# Reshaping a minibinder for a plasmid-encoded protein of Komagataeibacter europaeus

The target is the protein listed as Acetobacter europaeus plasmid pAEU601 sequence, from Komagataeibacter europaeus; the stretch used here may be one domain of it.

Target sequence: MSFNVNDLSKDLRAFWNSNGQNTSKINANYAKRLRLALTHLYYARTQGDIAFPAPKDWRFHKLQGHENRYSIDVTGNARLHFDIVGADNGVVADITFFDPH

Starting binder, 85 residues: SFEETLKKVRKLLEEMKKSSNLEEKPELRTVYQFLKRVLEEAKNVEEAKEKIEKDSDFVLGINSEEESKKAEDMIKEVLKVLDEQ

Here is the predicted structure of the unmutated complex.
């Protein structure tokens, strides 16, 4: 399957466990975009599943200086960072949400 | 048989992939990926149906009103093929 709730940073866990209804730990304006991104990652099996067809405004890319760390944009400044472990049958792990506000 | 059913559903998913403009419809892309993942993991028809029914409301909830009917139809079409066995 995909990531476990323990792979999520703490600010994301209530949101994910409530199917996007509990926005107490995240900016509610991100809720729809964040839910879409997390759901996409949850059902991905490979890097190709994440990349194709990703929305262009996600700017999905590998982070420089990291072996298996990736980023997508939730908003202009807010990011999801995550690992893809196991190149061909990858598991998305260590998902962090970076909101500079 | 389960193998014959999987072949039918995989063909249906390929048709959906080609016809749904998934590059411009990320919500529908997520429904497609959900269904694809279920079929990769399920060991039999009953398990496939159970996995779809368990998560379908959650996956459908990400779609806009415009895309919602198409997303529902994608799930219903797969369930219909699964039920024919």
């Amino acid at each position: 399957m995909s990531f476990n709730v323990n792979d999520l940073s703490k600010d994301l866990r209530a949101f994910w466990n409530s199917n996007g209804q509990n926005t107490s730990k995240i900016n509610a304006n991100y809720a729809k975009r964040l839910r879409l991104a997390l759901t996409h990652l949850y059902y991905a099996r490979t890097q190709g599943d994440i990349a194709f067809p990703a929305p262009k405004d996600w700017r999905f890319h590998k982070l420089q200086g990291h072996e298996n760390r990736y980023s997508i944009d939730v908003t202009g400044n807010a990011r999801l960072h995550f690992d893809i472990v196991g190149a061909d049958n990858g598991v998305v792990a260590d998902i962090t949400f970076f909101d500079p506000h | 048989s389960f193998e014959e059913t999987l072949k039918k559903v995989r063909k249906l998913l390929e048709e959906m992939k080609k016809s749904s403009n998934l590059e411009e419809k990320p919500e529908l892309r997520t429904v497609y990926q959900f269904l694809k993942r279920v079929l990769e993991e399920a060991k039999n028809v009953e398990e496939a149906k159970e996995k779809i029914e368990k998560d379908s409301d959650f996956v459908l909830g990400i779609n806009s009103e415009e895309e919602s009917k198409k997303a529902e139809d994608m799930i219903k079409e797969v369930l219909k093929v699964l039920d024919e066995q």

All structures and binding outcomes below are computed predictions of interface quality, and no experiment stands behind them.

## Helix 2 and helix 3 near target Tyr43 and Arg45

The starting design was the first parent, meaning the best design so far. The first variant carried F34Y and R37N, both on the binder's helix 2. Phe34 had packed against target Tyr43. Arg37 had hydrogen-bonded to the backbone of target Met1 and Ala44, while lying close to the like-charged Arg45. The predicted consequence of the two edits was weakened binding, so the parent stayed. The model settled on no reliable interface, so the new contacts cannot be read. One plausible reason is that the shorter, uncharged Asn could not replace Arg37's hydrogen bonds.

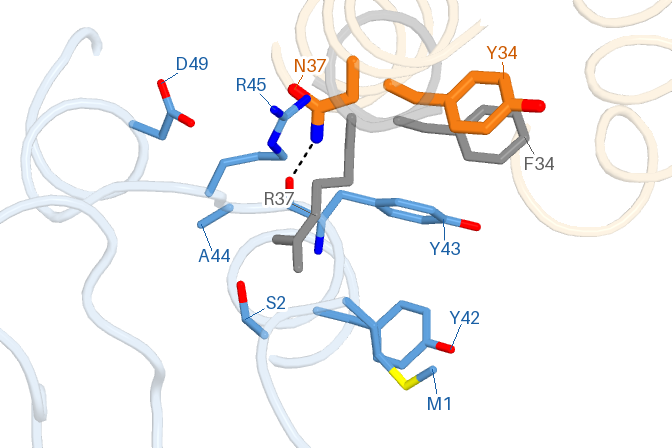
F34Y and R37N near target Tyr43, Ala44 and Arg45, with the old side chains in gray, the new ones in orange and the target's residues in blue. In every panel, a dashed line is a polar contact in that particular model; the text follows the consensus of the predictions, so the two can differ.

The next variant combined F34I with D55G. Phe34 again started out against target Tyr43, and Asp55, on helix 3, hydrogen-bonded to that same tyrosine. With these edits the binder was predicted to hold the target just as the parent did, and the parent was kept. Ile34 still packed on Tyr43, while Gly55 hardly met it. Phe58 gained target Leu36, but Arg29 lost its hydrogen bonds to the backbone of Asp49 and Phe52. Presumably a greasy Ile can stand in for Phe beside Tyr43.

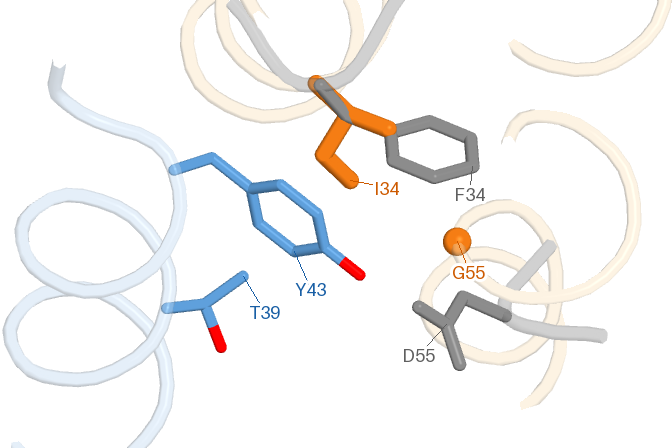
F34I and D55G beside target Thr39 and Tyr43.

Four edits came next: R37E on helix 2, V59L on helix 3, and I62V and S64T in the loop that follows. Arg37 made the backbone hydrogen bonds already described, Val59 packed on target Tyr43, Ile62 lay against target Arg35, Leu36 and Thr39, and Ser64 only grazed target Lys32. This one was flagged as probably looser than the parent in the predictions, and it was set aside. Without a trustworthy modelled interface, no edit can be singled out. An acidic residue near Arg45 might have been expected to help, so simple charge pairing does not explain the result.

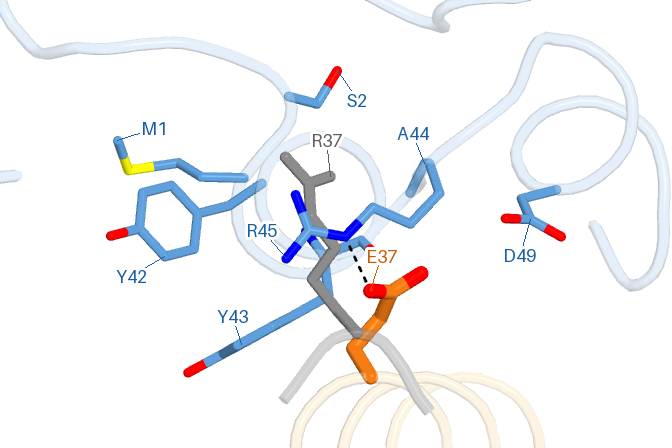
R37E near target Met1, Ala44, Arg45 and Asp49.

The following variant paired E23K, in the loop before helix 2, with E41R on helix 2. Glu23 had packed on target Phe52 and Pro53, and Glu41 had hydrogen-bonded to the backbone of target Met1. The expected consequence was weakened binding, and the parent was retained. The modelled pose was too uncertain to show new contacts. Arg41 would have brought positive charge toward target Arg45, and that repulsion may have contributed.

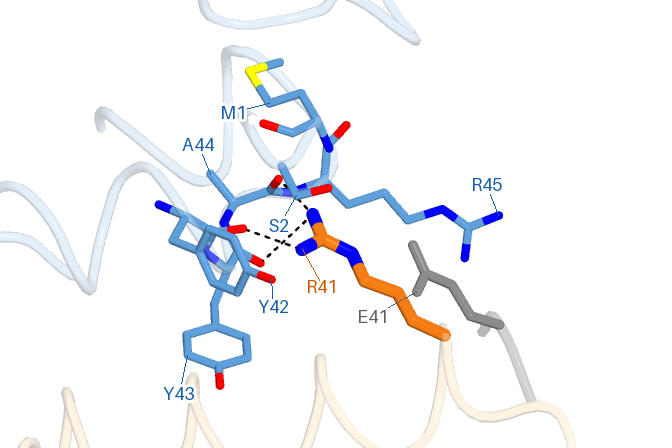
E41R near target Met1, Tyr43 and Arg45.

R37D was then joined by F58N on helix 3. Arg37 had its hydrogen bonds to the target's Met1 and Ala44 backbone. Phe58 had packed on target Trp16, Asn19 and Arg35, and its backbone hydrogen-bonded to Arg35. The pair was predicted to bind the target more loosely, leaving the parent in place. Here too the interface could not be modelled with confidence. A small polar Asn probably cannot supply the packing that Phe58 gave, though the two edits cannot be separated.

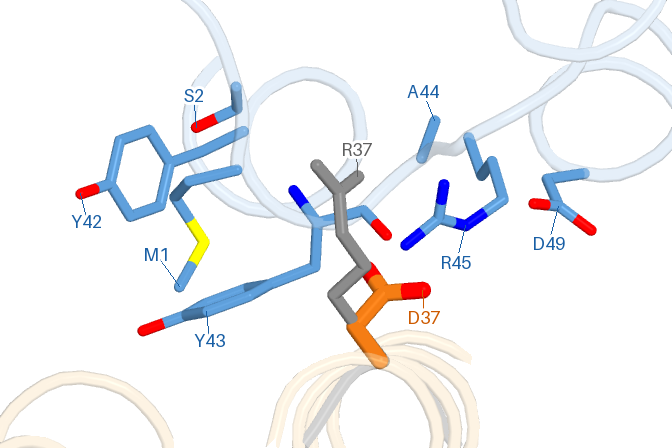
R37D near target Met1, Ala44, Arg45 and Asp49, with the variant laid onto the earlier design's pose.

Another helix 2 pair was F34T and R37E. It replaced the aromatic ring against target Tyr43 and, once more, the arginine reaching the backbone of Met1 and Ala44. The variant was probably looser than the parent, by prediction, and was not carried forward. Its contacts were left unresolved by the model. Thr offers less nonpolar surface to Tyr43 than Phe or Ile, which may be part of the reason.

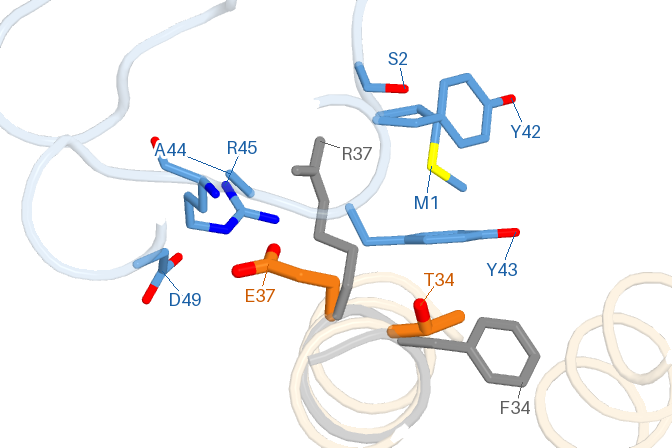
F34T and R37E near target Tyr43, Ala44 and Arg45, with the variant laid onto the earlier design's pose.

## Positions 33 and 55, around target His40, Tyr43 and Asp49

The next edits were Q33L on helix 2 and D55Q on helix 3. Gln33 had hydrogen-bonded to the backbone of target His40 and packed on Tyr43 and Asp49; Asp55 had hydrogen-bonded to Tyr43. The predicted consequence was greatly strengthened binding, and this variant became the new parent. Leu33 now packed on target His40, Asp49 and Pro53, and Gln55 kept the hydrogen bond to Tyr43. Arg29 gave up its hydrogen bonds to the target backbone but gained packing on Pro55. Nonpolar Leu probably suits the surface around His40 and Pro53, although D55Q may share the credit.

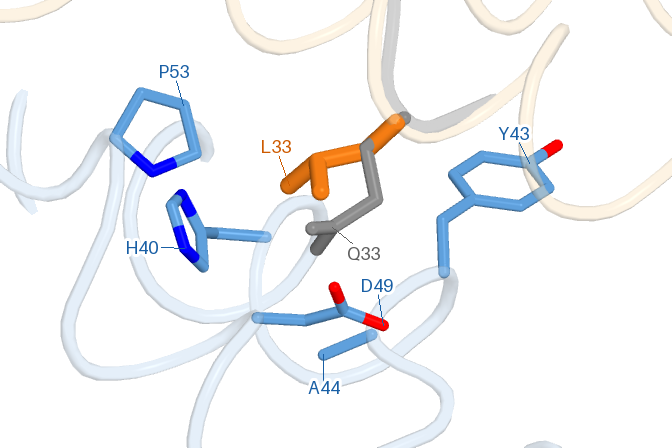
Q33L among target His40, Tyr43, Asp49 and Pro53.

Four edits followed on this parent: L33K, F34M and E40L on helix 2, and Q55M on helix 3. Leu33 and Gln55 had the contacts just described, Phe34 packed on target Tyr43, and Glu40 formed a salt bridge with target Arg45. Changed this way, the binder was predicted to hold the target far more loosely, and the parent stood. No dependable interface emerged from the model. Losing Glu40's negative charge opposite Arg45 is one likely cost among several.

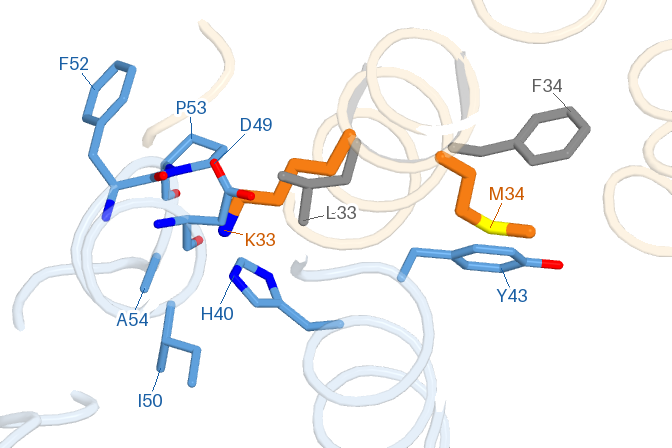
L33K and F34M near target His40, Tyr43, Asp49 and Pro53, with the variant laid onto the earlier design's pose.

## From the loop before helix 2 to the end of helix 3

The next variant held L22D in the loop before helix 2, R29E and E40D on helix 2, and F58S on helix 3. Leu22 had packed on target Pro53, Arg29 on Pro53 and Pro55, and Glu40 had its salt bridge with Arg45. Phe58 packed on Trp16, Asn19 and Tyr43. The prediction flagged the set as probably looser than the parent, which was therefore kept. Asp22 held no steady contact, Glu29 kept only Pro53, and Asp40 preserved the salt bridge. Ser58 hydrogen-bonded to Tyr43 but lost the packing on Trp16 and Asn19, plausibly because it is too small and polar.

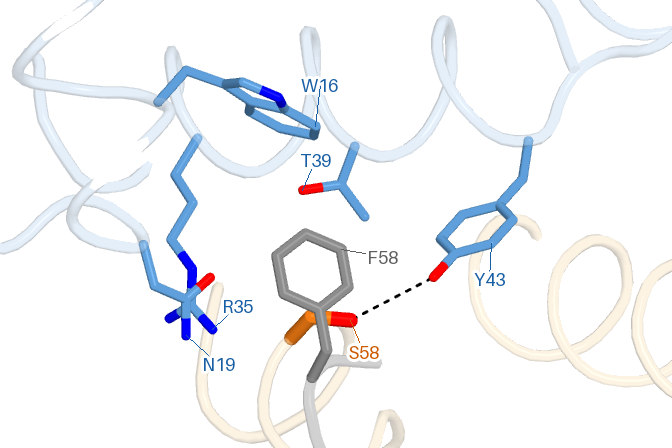
F58S near target Trp16, Asn19, Arg35 and Tyr43.

L22S, E41D, V59L and L60F were then made together. In the parent, Leu22 packed on target Pro53, Val59 packed on Tyr43, and Glu41 and Leu60 only skirted target Arg45 and Arg35. The computed consequence was much stronger binding, and all four edits were carried forward in a new parent. The pose shifted. Asp41 formed a salt bridge with Arg45, Leu59 packed on target Arg35 and Leu36, and Arg29 gained a hydrogen bond to His40. Ser22 barely met Pro53, and Phe60 had no steady contact. The new charge pair with Arg45 may have helped, but the four edits cannot be ranked.

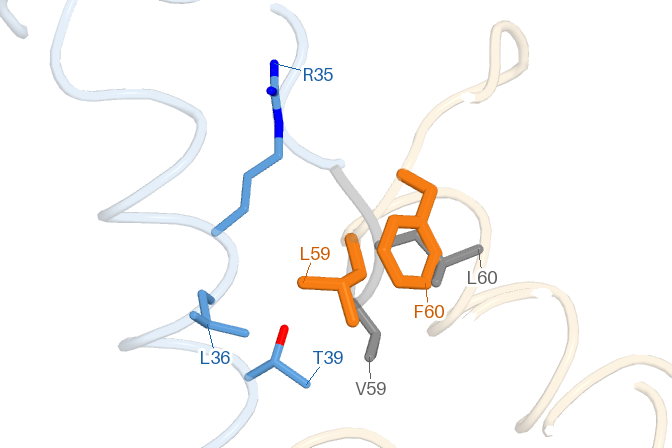
V59L and L60F near target Arg35, Leu36 and Thr39, with the old binder laid onto the new pose.

## Phe58, Arg29 and Thr30 in the shifted pose

On this parent came E27N, R37Y and E40Q on helix 2, with F58Y on helix 3. Glu27 lay at the fringe of target Lys32 and Leu36. Arg37 now formed a salt bridge with target Asp49, Glu40 paired with Arg45, and Phe58 packed broadly on Phe15, Trp16, Asn19, Gly20, Arg35 and Leu38. The variant was predicted to bind far more loosely, and the parent remained. Tyr37 hydrogen-bonded to Asp49, Gln40 hardly reached Arg45, and Tyr58 kept only Asn19. Arg29 also lost His40. Tyr's added polar group may fit poorly among Phe58's mostly nonpolar neighbors.

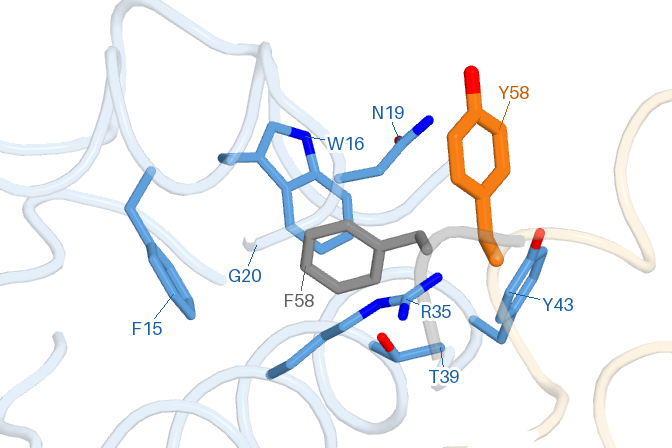
F58Y near target Phe15, Trp16, Asn19, Arg35 and Tyr43.

The next four edits were E27T and R29Y on helix 2, Q55K on helix 3 and S64T in the loop beyond. Arg29 had hydrogen-bonded to target His40 and to the backbone of Asp49, Ile50 and Pro53. Gln55 had hydrogen-bonded to Thr39 and Tyr43, and Ser64 had no steady contact. The set was flagged as probably much looser than the parent, by prediction, and was dropped. Tyr29 retained only packing on Pro53, and Lys55 made only marginal contacts. Without Arg's charge and hydrogen-bonding capacity, position 29 probably lost much of its hold.

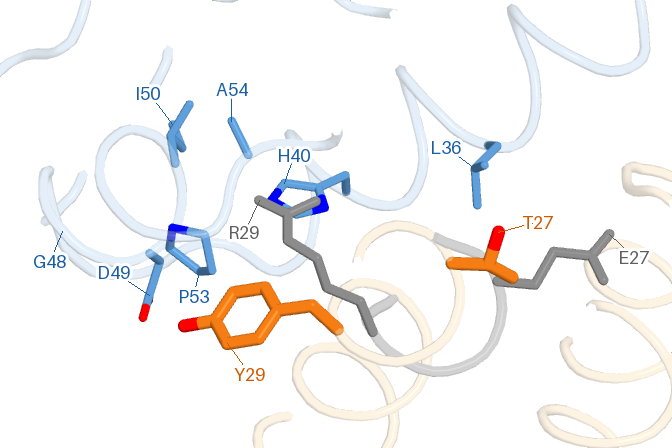
E27T and R29Y near target Leu36, His40, Asp49, Ile50 and Pro53.

E27T returned with T30V and L39V, also on helix 2, and E65D in a loop. Thr30 had packed on target Leu36, Thr39 and His40 and hydrogen-bonded to His40; Leu39 had no steady contact; Glu65 formed a salt bridge with target Lys32. The predicted consequence was weakened binding, and the parent was kept. Val30 preserved the packing but not the hydrogen bond, as expected for a nonpolar side chain, and Asp65 preserved the salt bridge. Arg29 also lost its contacts with His40.

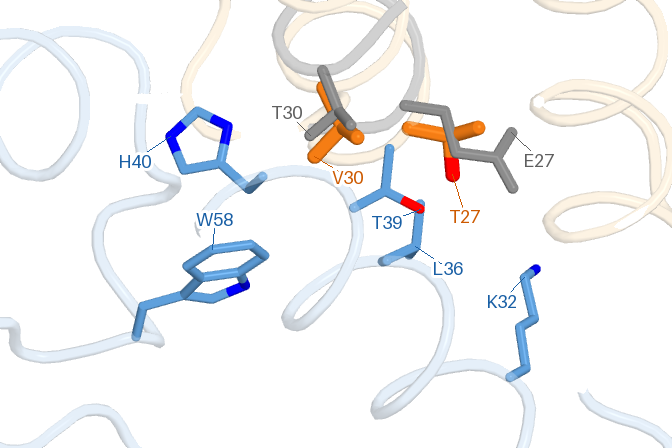
E27T and T30V near target Lys32, Leu36, Thr39 and His40.

The following variant had E23Y in the loop before helix 2, F34L on helix 2, and F58Q and L59M on helix 3. Glu23 had packed on target Pro53 and Lys56, Phe34 on Thr39 and Tyr43, and Leu59 on Arg35 and Leu36. Phe58 had its broad set of contacts. Together the edits were predicted to bind the target far more loosely, so the parent was unchanged. Tyr23 kept Pro53, Leu34 kept Tyr43, and Met59 moved to Thr39. Gln58 packed only on Asn19, perhaps because a polar amide is a poor substitute for an aromatic ring.

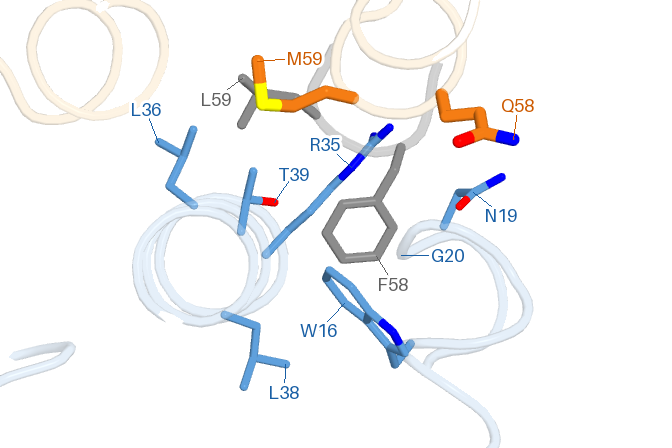
F58Q and L59M near target Trp16, Asn19, Arg35, Leu36 and Thr39.

R29K on helix 2 and F58H on helix 3 came next, replacing the arginine that hydrogen-bonded around His40 and Asp49 and the phenylalanine that packed around Trp16. The pair was flagged as probably far looser than the parent, again a prediction, and was not adopted. Lys29 kept its positive charge but only packed on Pro53. His58 packed on Tyr43 instead of its former neighbors, and the pose shifted. Positive charge alone apparently does not replace Arg29's hydrogen bonds.

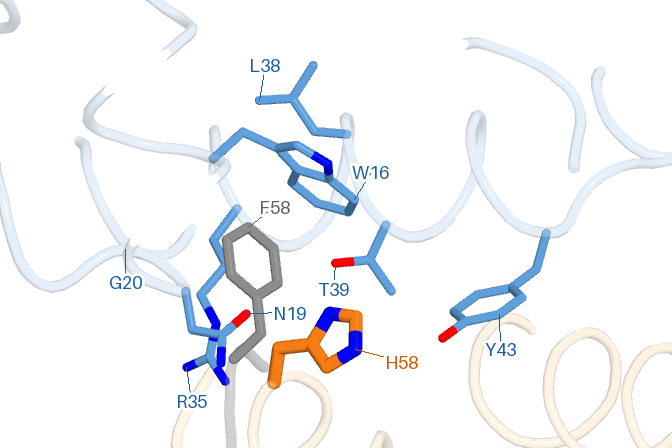
F58H near target Trp16, Asn19, Arg35, Leu38 and Tyr43.

Another variant took S22F in the loop before helix 2, T30V on helix 2, E65D in its loop and A71G on helix 4. Ser22 had barely met target Pro53, Thr30 had its packing and its hydrogen bond to His40, Glu65 had its salt bridge with Lys32, and Ala71 had no steady contact. The modelled consequence was weakened binding, and the parent held. Phe22 packed on Pro53, and Val30 added target Trp58 while losing the hydrogen bond. Asp65 kept its salt bridge, but Glu23 lost both Pro53 and Lys56. The missing hydrogen bond to His40 may have mattered more than the added packing.

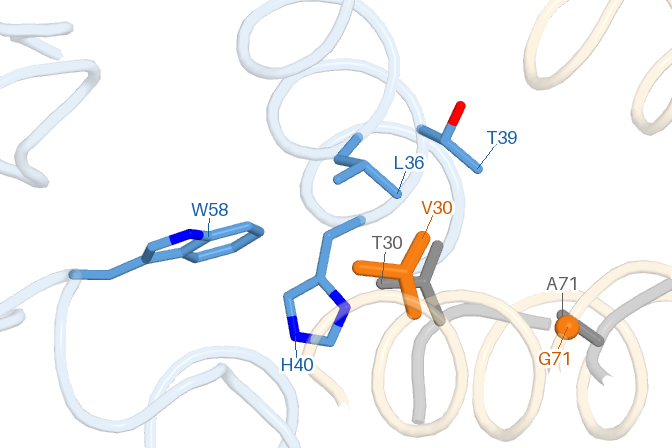
T30V and A71G, with target Leu36, Thr39, His40 and Trp58 shown.

K54Q and F58N, both on helix 3, were tried next. Lys54 had only brushed target Asn19, and Phe58 still packed across Phe15, Trp16, Asn19, Gly20, Arg35 and Leu38. The variant was predicted to bind the target much more loosely, and the parent was retained. Gln54 had no steady contact. Asn58 kept a backbone hydrogen bond to Arg35 but none of the packing, the pose shifted, and Arg29 lost His40. A small polar side chain probably leaves this largely nonpolar site unfilled.

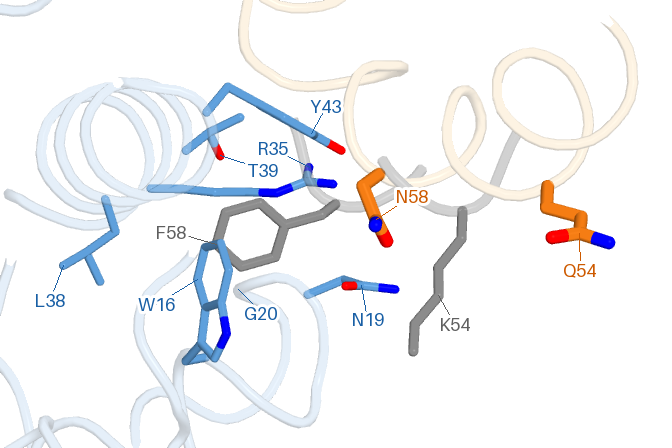
K54Q and F58N near target Trp16, Asn19, Arg35, Leu38 and Tyr43.

## The middle of helix 2

F34W and V38W enlarged two helix 2 neighbors. Phe34 had packed on target Thr39 and Tyr43, and Val38 on Tyr43. The prediction flagged the pair as probably far looser than the parent, which stayed in place. The model gave no interface firm enough to interpret. Two bulky indoles may simply be too large to share the space near Tyr43.

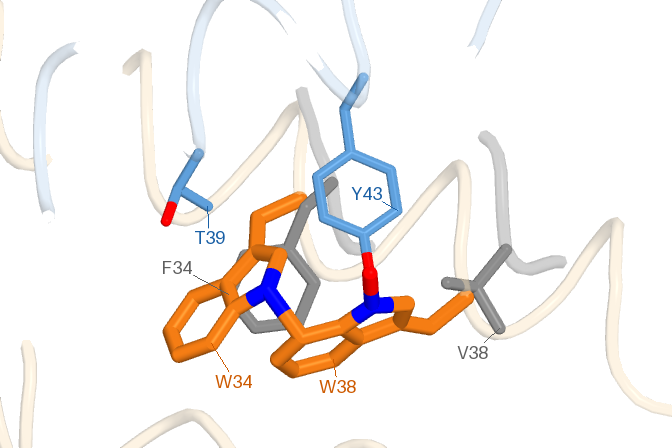
F34W and V38W near target Thr39 and Tyr43.

E27D and L33F, also on helix 2, were then combined. Glu27 had lain at the edge of target Lys32 and Leu36, and Leu33 had packed on His40, Tyr43 and Asp49. The predicted consequence was severely weakened binding, and the parent was kept. Yet Asp27 formed a salt bridge with target Arg33, and Phe33 kept its neighbors and added Pro53. The pose shifted, and Arg29 lost its hydrogen bond to His40. The contacts do not fully explain so large a drop.

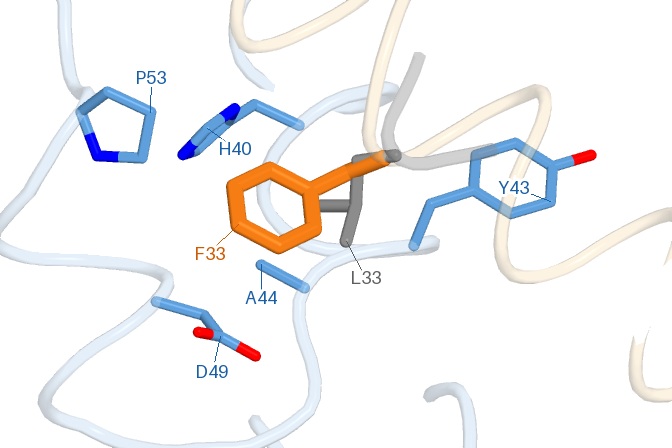
L33F near target His40, Tyr43, Asp49 and Pro53.

## The complete interface

The overall best design was therefore the parent carrying Q33L, D55Q, L22S, E41D, V59L and L60F. It was predicted to bind far better than the starting design, with a confidently modelled interface.

Best design: SFEETLKKVRKLLEEMKKSSNSEEKPELRTVYLFLKRVLEDAKNVEEAKEKIEKQSDFLFGINSEEESKKAEDMIKEVLKVLDEQ

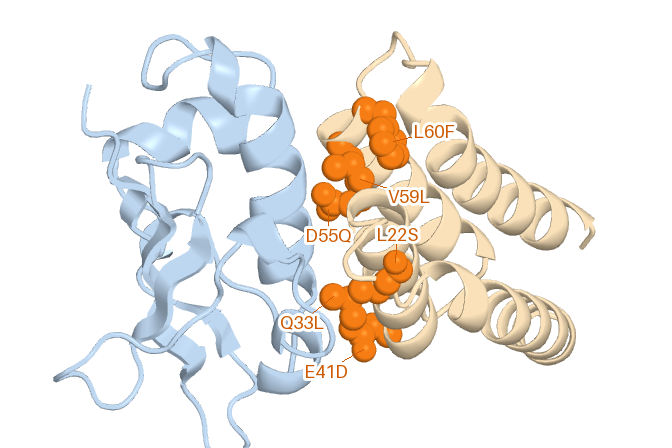
The whole complex, with the target in pale blue, the binder in pale orange and the side chains that differ from the start as orange spheres.

## What this target wants from a binder

Every variant combined at least two edits, so these lessons are what the predictions favor, not isolated effects.

The steadiest lesson concerns position 58. The predictions favor Phe there, spread over target Trp16, Asn19, Arg35 and their neighbors. Asn, Ser, Tyr, Gln and His all appeared in weaker variants, so polar replacements are best avoided.

Position 29 favors Arg, which hydrogen-bonds to target His40 and the nearby backbone; Glu, Tyr and Lys all came with losses. Thr30 also reaches His40, and Val kept its packing but not its hydrogen bond. Arg37 is favored too, since Asn, Asp, Glu and Tyr all accompanied weaker predictions, though its closeness to Arg45 makes the reason less obvious.

Around target Tyr43, position 34 needs a moderately sized nonpolar side chain. Phe serves in the best design, and Ile matched it in the starting one. Leu33 is favored over the original Gln, while Lys and Phe came with large losses. Gln55 suits Tyr43 and Thr39; Met and Lys fared badly in company.

Target Arg45 calls for acids at positions 40 and 41, and positive charge at 41 is best avoided. Leu59 appeared in both a stronger and a weaker variant, so its value depends on its surroundings or its companions. Finally, new contacts alone are a poor guide: the L33F variant gained several and was still predicted to bind far more weakly.